Interviewer: What is the target?

Designer: An unannotated protein from a freshwater metagenome, possibly just one domain of it.

Interviewer: The target sequence is: MAPVQVRGIPVAEAFEPYLLDLVKKFKKAGIRADIDTSDDRMQKKIRNAQLEKIPYMMIVGEDDQKAGTVSFRYRNGDQKNGINVDQAIEEILLAIKNRTQI

The starting binder, a nanobody, is: EVQLVESGGGLVQPGGSLRLSCAASGSISSDNDMAWYRQAPGKGRELVAGIFPGRFTAYADSVKGRFTISRDNAKNTLYLQMNSLRPEDTAVYYCAFDDYTSRRGRLKLYWGQGTLVTVSS

Folding the sequences together gives this model.
Amino acid sequence: MAPVQVRGIPVAEAFEPYLLDLVKKFKKAGIRADIDTSDDRMQKKIRNAQLEKIPYMMIVGEDDQKAGTVSFRYRNGDQKNGINVDQAIEEILLAIKNRTQI
Amino acid sequence: EVQLVESGGGLVQPGGSLRLSCAASGSISSDNDMAWYRQAPGKGRELVAGIFPGRFTAYADSVKGRFTISRDNAKNTLYLQMNSLRPEDTAVYYCAFDDYTSRRGRLKLYWGQGTLVTVSS
Repeated sequence: MAPVQVRGIPVAEAFEPYLLDLVKKFKKAGIRADIDTSDDRMQKKIRNAQLEKIPYMMIVGEDDQKAGTVSFRYRNGDQKNGINVDQAIEEILLAIKNRTQI
Repeated sequence: EVQLVESGGGLVQPGGSLRLSCAASGSISSDNDMAWYRQAPGKGRELVAGIFPGRFTAYADSVKGRFTISRDNAKNTLYLQMNSLRPEDTAVYYCAFDDYTSRRGRLKLYWGQGTLVTVSS
């Protein structure tokens, strides 16, 4: 089974529908993506994804939903907030092709 | 705003021990996550250990059983006790504080300047 590349993590349950739509879009682009809809706190979801060594944590909240953007935490701890969805997909596809760019 | 200052790094022989400290200033809540990352020469930065609310801790497989993370909330200080050190533990060690904005979804991770640990004969 191939490992997950992008883990969706909603800040709150209210943002799960937006995040599910994003996960579908990432999957259509050929990215292995899922969502953590567990009853855990967001912080625990982020920690678990980091310990699983998932390279991209896609995090969405109110500002992202309103702007139609996404925010990412990377495995190395770096963050990018408010990224255009299509641009994010392009960047991740390129990094996957290169194996280590992010 | 939060500021983080690491200390305790140095040169140590294989099998030795070091204790890293990270002094945090500013508004620090025990509900926020803190962690140690490290960056070895020529490598990307990686998570070493995290400490979370409820005294939950987690470790990278490479350090389990040798390193212990702890937090003193009264002193706003994060610690990393490193035992049985190996040459592959050589890296700059960074303290990190994860500041979660509530429903707005914009995360901010604060970093210290780093402290160098060299494990060599």

Where is the site?

Designer: It spans the target's helix around M42 to L51, a patch near D63, and the strands and turn from S71 to N81. Numbering runs sequentially along each chain, not by an antibody scheme. All structures and outcomes here are model predictions, untested by experiment.

Interviewer: The first step mutates the binder's CDR3 with D98G and Y100F. What happens?

Designer: Predicted affinity decreases, so the starting design remains the current lead. D98 formed a salt bridge with target R73, and Y100 lay against target M42, Q43 and I46. The variant cannot be placed reliably, so new contacts are unknown.

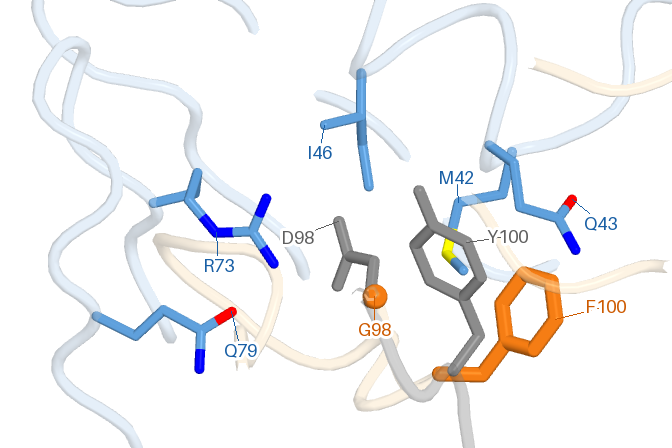
Y100F and D98G overlaid on the earlier pose near target M42, Q43, I46 and R73, with old side chains gray, new ones orange and target residues blue. Only one of the repeated predictions is pictured each time, with dashes for its possible hydrogen bonds; the text follows the consensus of the predictions, so the two can differ.

Interviewer: What about Y100D, L107I and L109I, also in CDR3?

Designer: That is a poorer predicted binder, again with an uncertain pose. The leucines rested on target M42 and Q79, and on R73 and G77, respectively. A charge beside nonpolar M42 may be costly, as may altered side-chain branching.

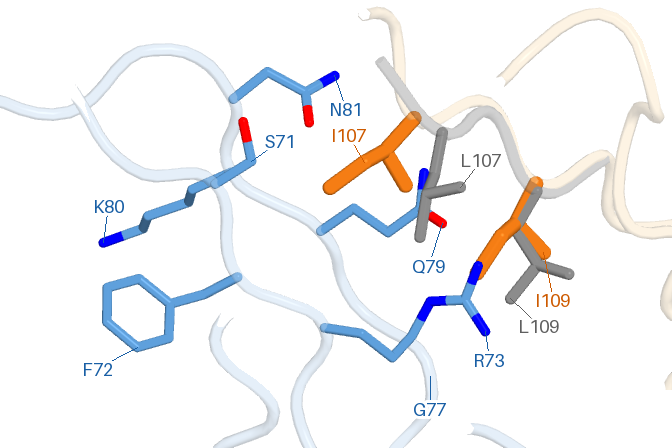
L107I and L109I overlaid on the earlier pose near target R73, G77, Q79 and N81.

Interviewer: And F52D in CDR2, with L107F?

Designer: Predicted affinity increases greatly, making this the current lead. F52 leaned on target R47, whereas D52 forms a salt bridge with R41. F107 loses a backbone hydrogen bond to target N81 but adds I46 to its packing. Charge pairing and fuller hydrophobic contact could both contribute.

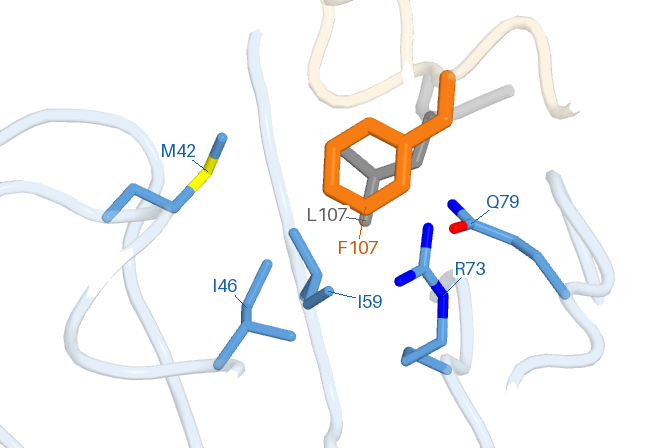
L107F beside target M42, I46, I59 and Q79.

Interviewer: How do F56D and A58E in CDR2 fare?

Designer: They come out ahead in the prediction and are kept. F56 lay against target K44 and R47, while A58 hardly reached the target. Now D56 pairs with K44 and E58 with R47, suggesting that this basic helix suits acidic partners.

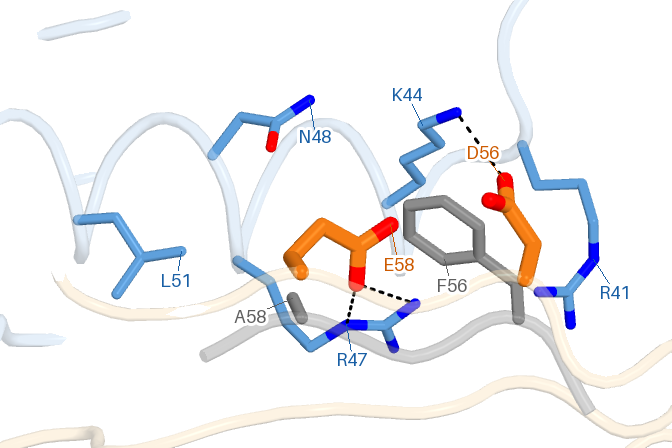
A58E and F56D near target K44, R47 and L51.

Interviewer: Next, D33E in CDR1, with P53N and E58G?

Designer: This better predicted binder becomes the current lead. E33 keeps a salt bridge to target R47 but drops the one to R41, which N53 now hydrogen-bonds where proline only grazed it. G58 gives up its R47 bridge, but binder D56 takes up that pairing, perhaps compensating.

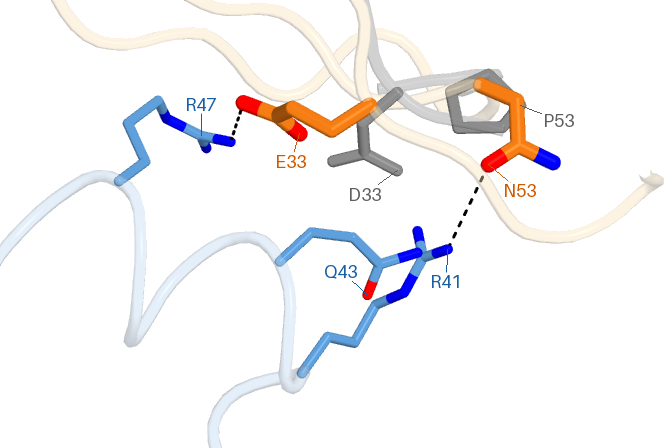
D33E and P53N beside target R41, Q43 and R47.

Interviewer: What do D31Y, D56A and T57V do?

Designer: The variant falls far behind in the prediction. D31 engaged target R41 and Q43, and D56 engaged K44 and R47; neither replacement holds a stable contact. V57 now packs against R47, apparently too little to offset the lost acids.

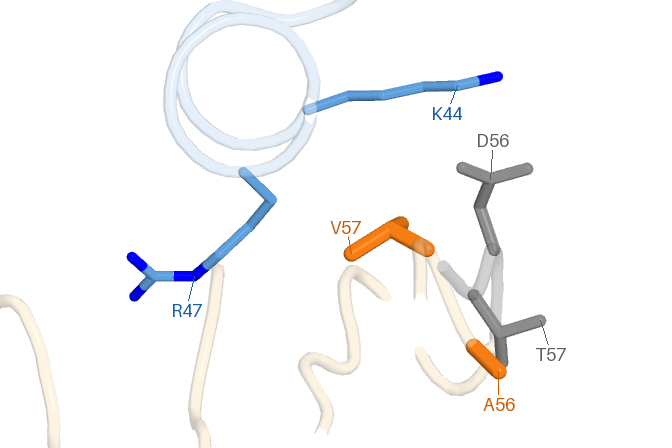
T57V and D56A near target K44 and R47.

Interviewer: How about E33K, G58N and Y100I?

Designer: Predicted affinity decreases. K33 touches target I46 instead of pairing with R47, and I100 loses tyrosine's contact with I46. N58 adds a hydrogen bond to target Q50, but binder Y37 loses its own. Reversing a charge beside the basic helix is a plausible cost.

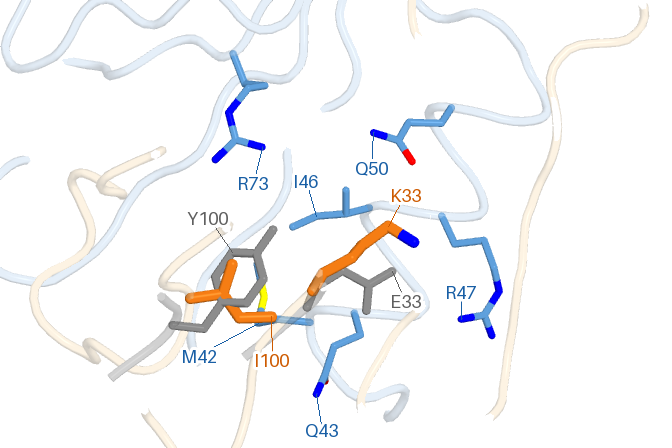
Y100I and E33K near target M42, Q43, I46 and R47.

Interviewer: And D56Y with R106S?

Designer: It is a much poorer predicted binder. Y56 only brushes target R47, losing the salt bridge. In CDR3, R106 paired with target D64 and hydrogen-bonded to T69, while the short serine merely skims N81. Either lost charge pair could matter.

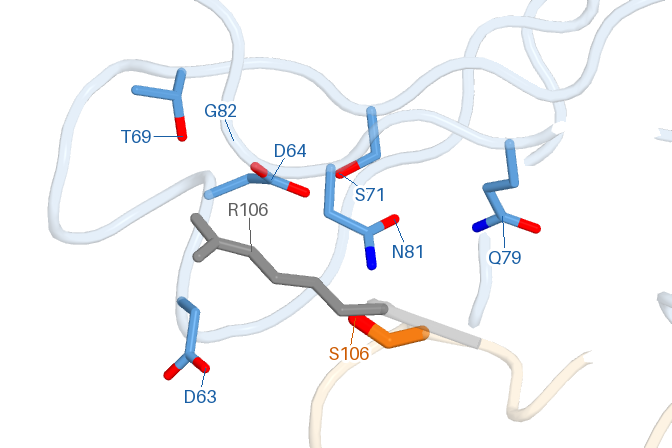
R106S near target D63, D64, T69 and N81.

Interviewer: What about restoring starting residues with D52F, D56F and F107L?

Designer: Predicted affinity decreases sharply. F52 packs against target R41 and Q43 without a salt bridge, and F56 finds no lasting partner. L107 regains its backbone bond to target N81 but leaves V11 and M42, which phenylalanine covers in the current lead.

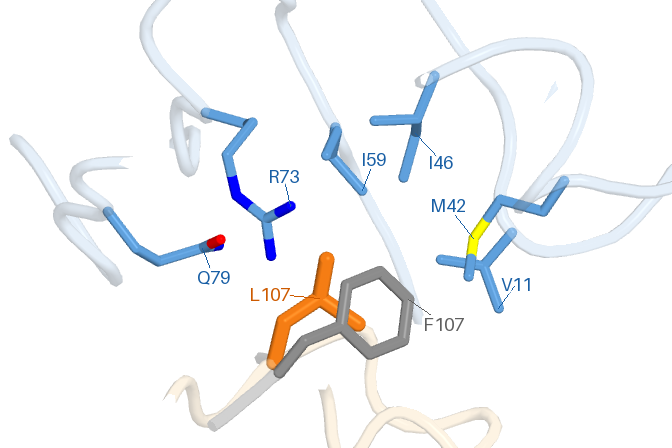
F107L among target V11, M42, I46 and I59.

Interviewer: How do G58Y, G105T and R106L turn out?

Designer: Far behind in the prediction. Where the glycines made only glancing contact, Y58 packs against target R47 and L51, and T105 against D63. L106 settles on target I59, S71 and N81 without arginine's D64 bridge, and binder D52 loses target R41. Extra packing seems a poor trade for those charge pairs.

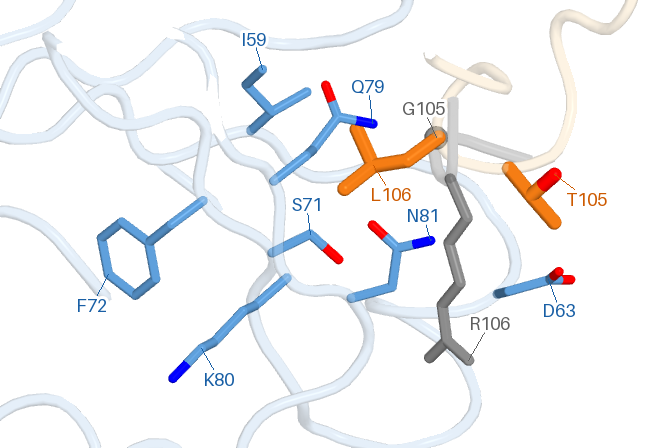
R106L and G105T near target I59, D63, S71 and N81.

Interviewer: And N32D with G105A?

Designer: Predicted affinity is essentially unchanged, so the current lead stays. Position 32 hardly reaches target Q43 either way. A105 gains packing on target V60 and a backbone hydrogen bond to Q79, so a methyl group seems tolerated.

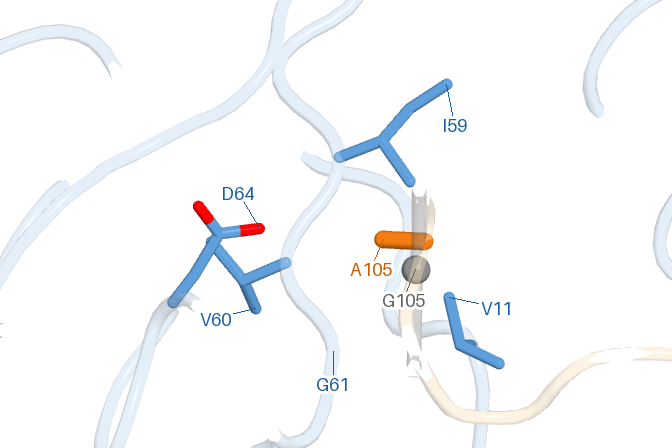
G105A near target I59, V60, G61 and D64.

Interviewer: What about Y100F with R104S?

Designer: The prediction is about level, and neither is kept. F100 retains tyrosine's packing on target M42, Q43 and I46, suggesting the hydroxyl is dispensable. S104 still touches target D63 but loses arginine's salt bridge and backbone hydrogen bond, at little apparent cost.

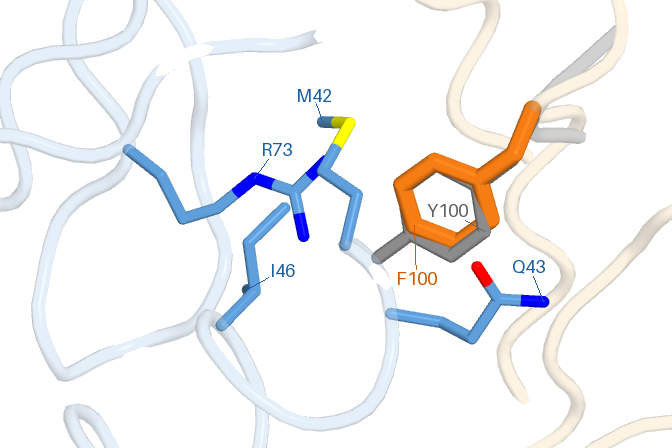
Y100F beside target M42, Q43 and I46.

Interviewer: And E33R, D52A and R106N?

Designer: These give a far poorer predicted binder. R33 loses the bridge to target R47 and, though it hydrogen-bonds to Q50, puts positive charge near R73. A52 lets go of target R41, and N106 trades the D64 bridge for a hydrogen bond to D63. Charge matching probably suffers at both ends of the site.

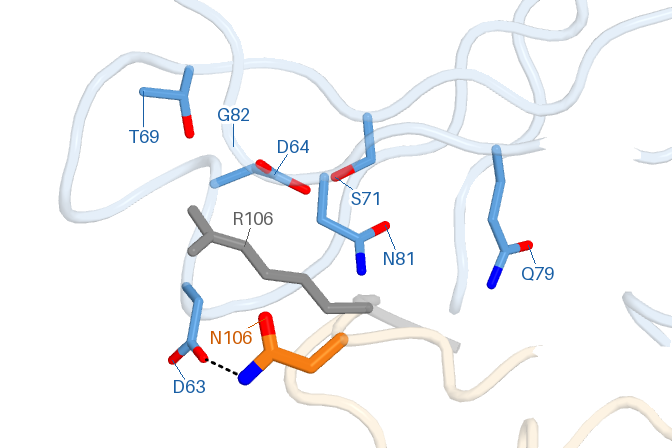
R106N near target D63, D64 and T69.

Interviewer: How do D31I and R104G compare?

Designer: Predicted affinity holds roughly steady, and the current lead stays. I31 loses the bridge to target R41 but bonds to Q43 through its backbone. G104 loses its grip on target D63. Neither original side chain looks essential.

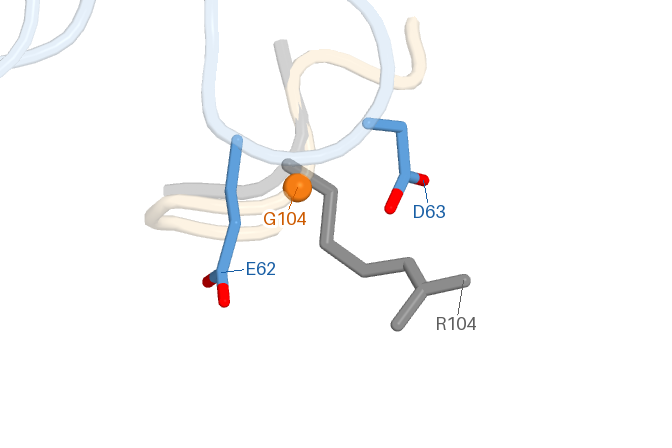
R104G near target E62 and D63.

Interviewer: What about D31I with D99R and T101Y in CDR3?

Designer: Predicted affinity increases, and all three carry forward. I31 loses aspartate's contacts with target R41 and Q43, while positions 99 and 101 go from no steady contact to almost none. Elsewhere, binder D98 gains a backbone bond to target Q43 and Y100 shifts toward target V11. The loop may settle differently, but the mutated residues' contacts don't explain the gain.

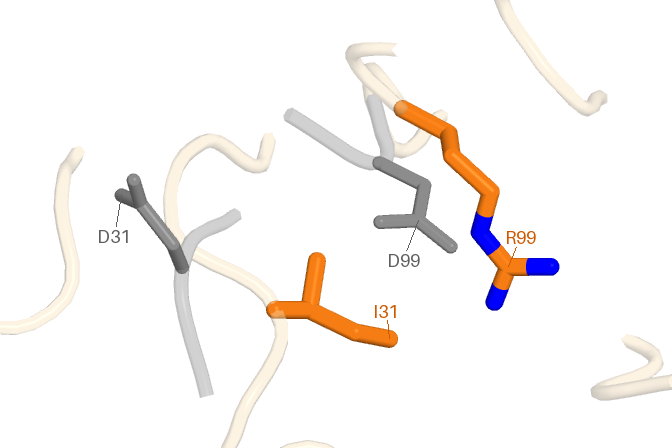
D31I and D99R, with the old binder overlaid on the new pose and no target residue close enough to draw.

Interviewer: And D98T with L109D?

Designer: They finish about even in the prediction and are not adopted. T98 hydrogen-bonds to target R73 in place of a salt bridge, while D109 swaps packing on R73 and G77 for a bridge to R73. Moving the acid may preserve the pairing.

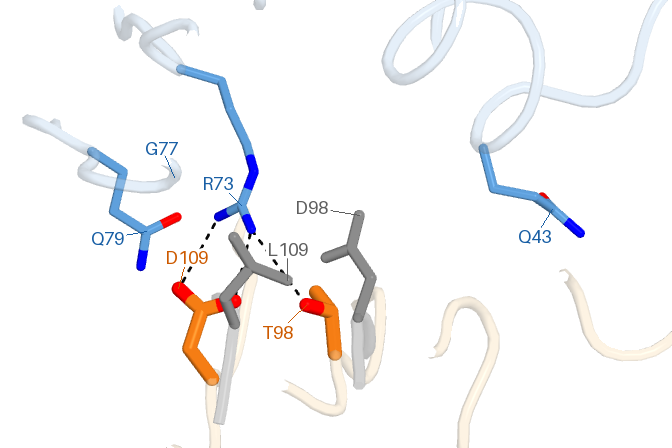
L109D and D98T near target R73, G77 and Q79.

Interviewer: Which design is best overall?

Designer: The one made by adding D31I, D99R and T101Y. It is a far better predicted binder than the start, with a confidently modelled interface.

Its sequence is: EVQLVESGGGLVQPGGSLRLSCAASGSISSINEMAWYRQAPGKGRELVAGIDNGRDTGYADSVKGRFTISRDNAKNTLYLQMNSLRPEDTAVYYCAFDRYYSRRGRFKLYWGQGTLVTVSS

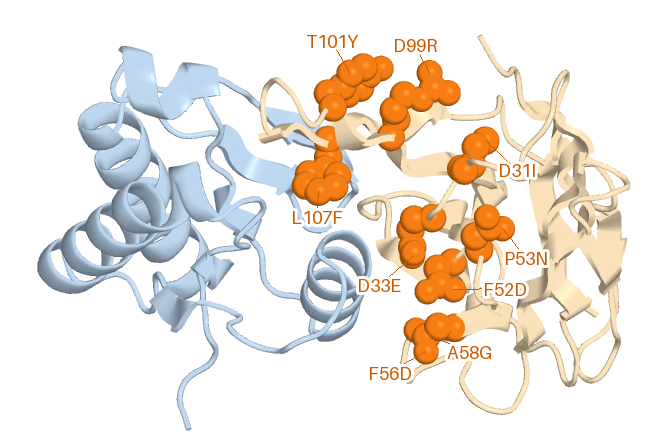
The final complex, with the target pale blue, the binder pale orange and side chains that differ from the start as orange spheres.

Interviewer: So what does this target want from a binder?

Designer: The predictions favor acids at binder positions 33, 52 and 56, facing target R41, K44 and R47, and arginine at 106 for target D64. They favor phenylalanine at 107 against target V11, M42, I46 and I59, with an aromatic ring at 100 alongside. Target R73 seems to accept an acid from either 98 or 109. Framework residues Y37, R45, L47 and W111, never varied, meet the target around Q50 and N76 to D78, while binder positions 31 and 104 look forgiving.

Mutations always came in groups, so individual roles are inferred. Still, the predictions argue against positive charge at 33, neutral residues at 52 or 56, and giving up arginine at 106.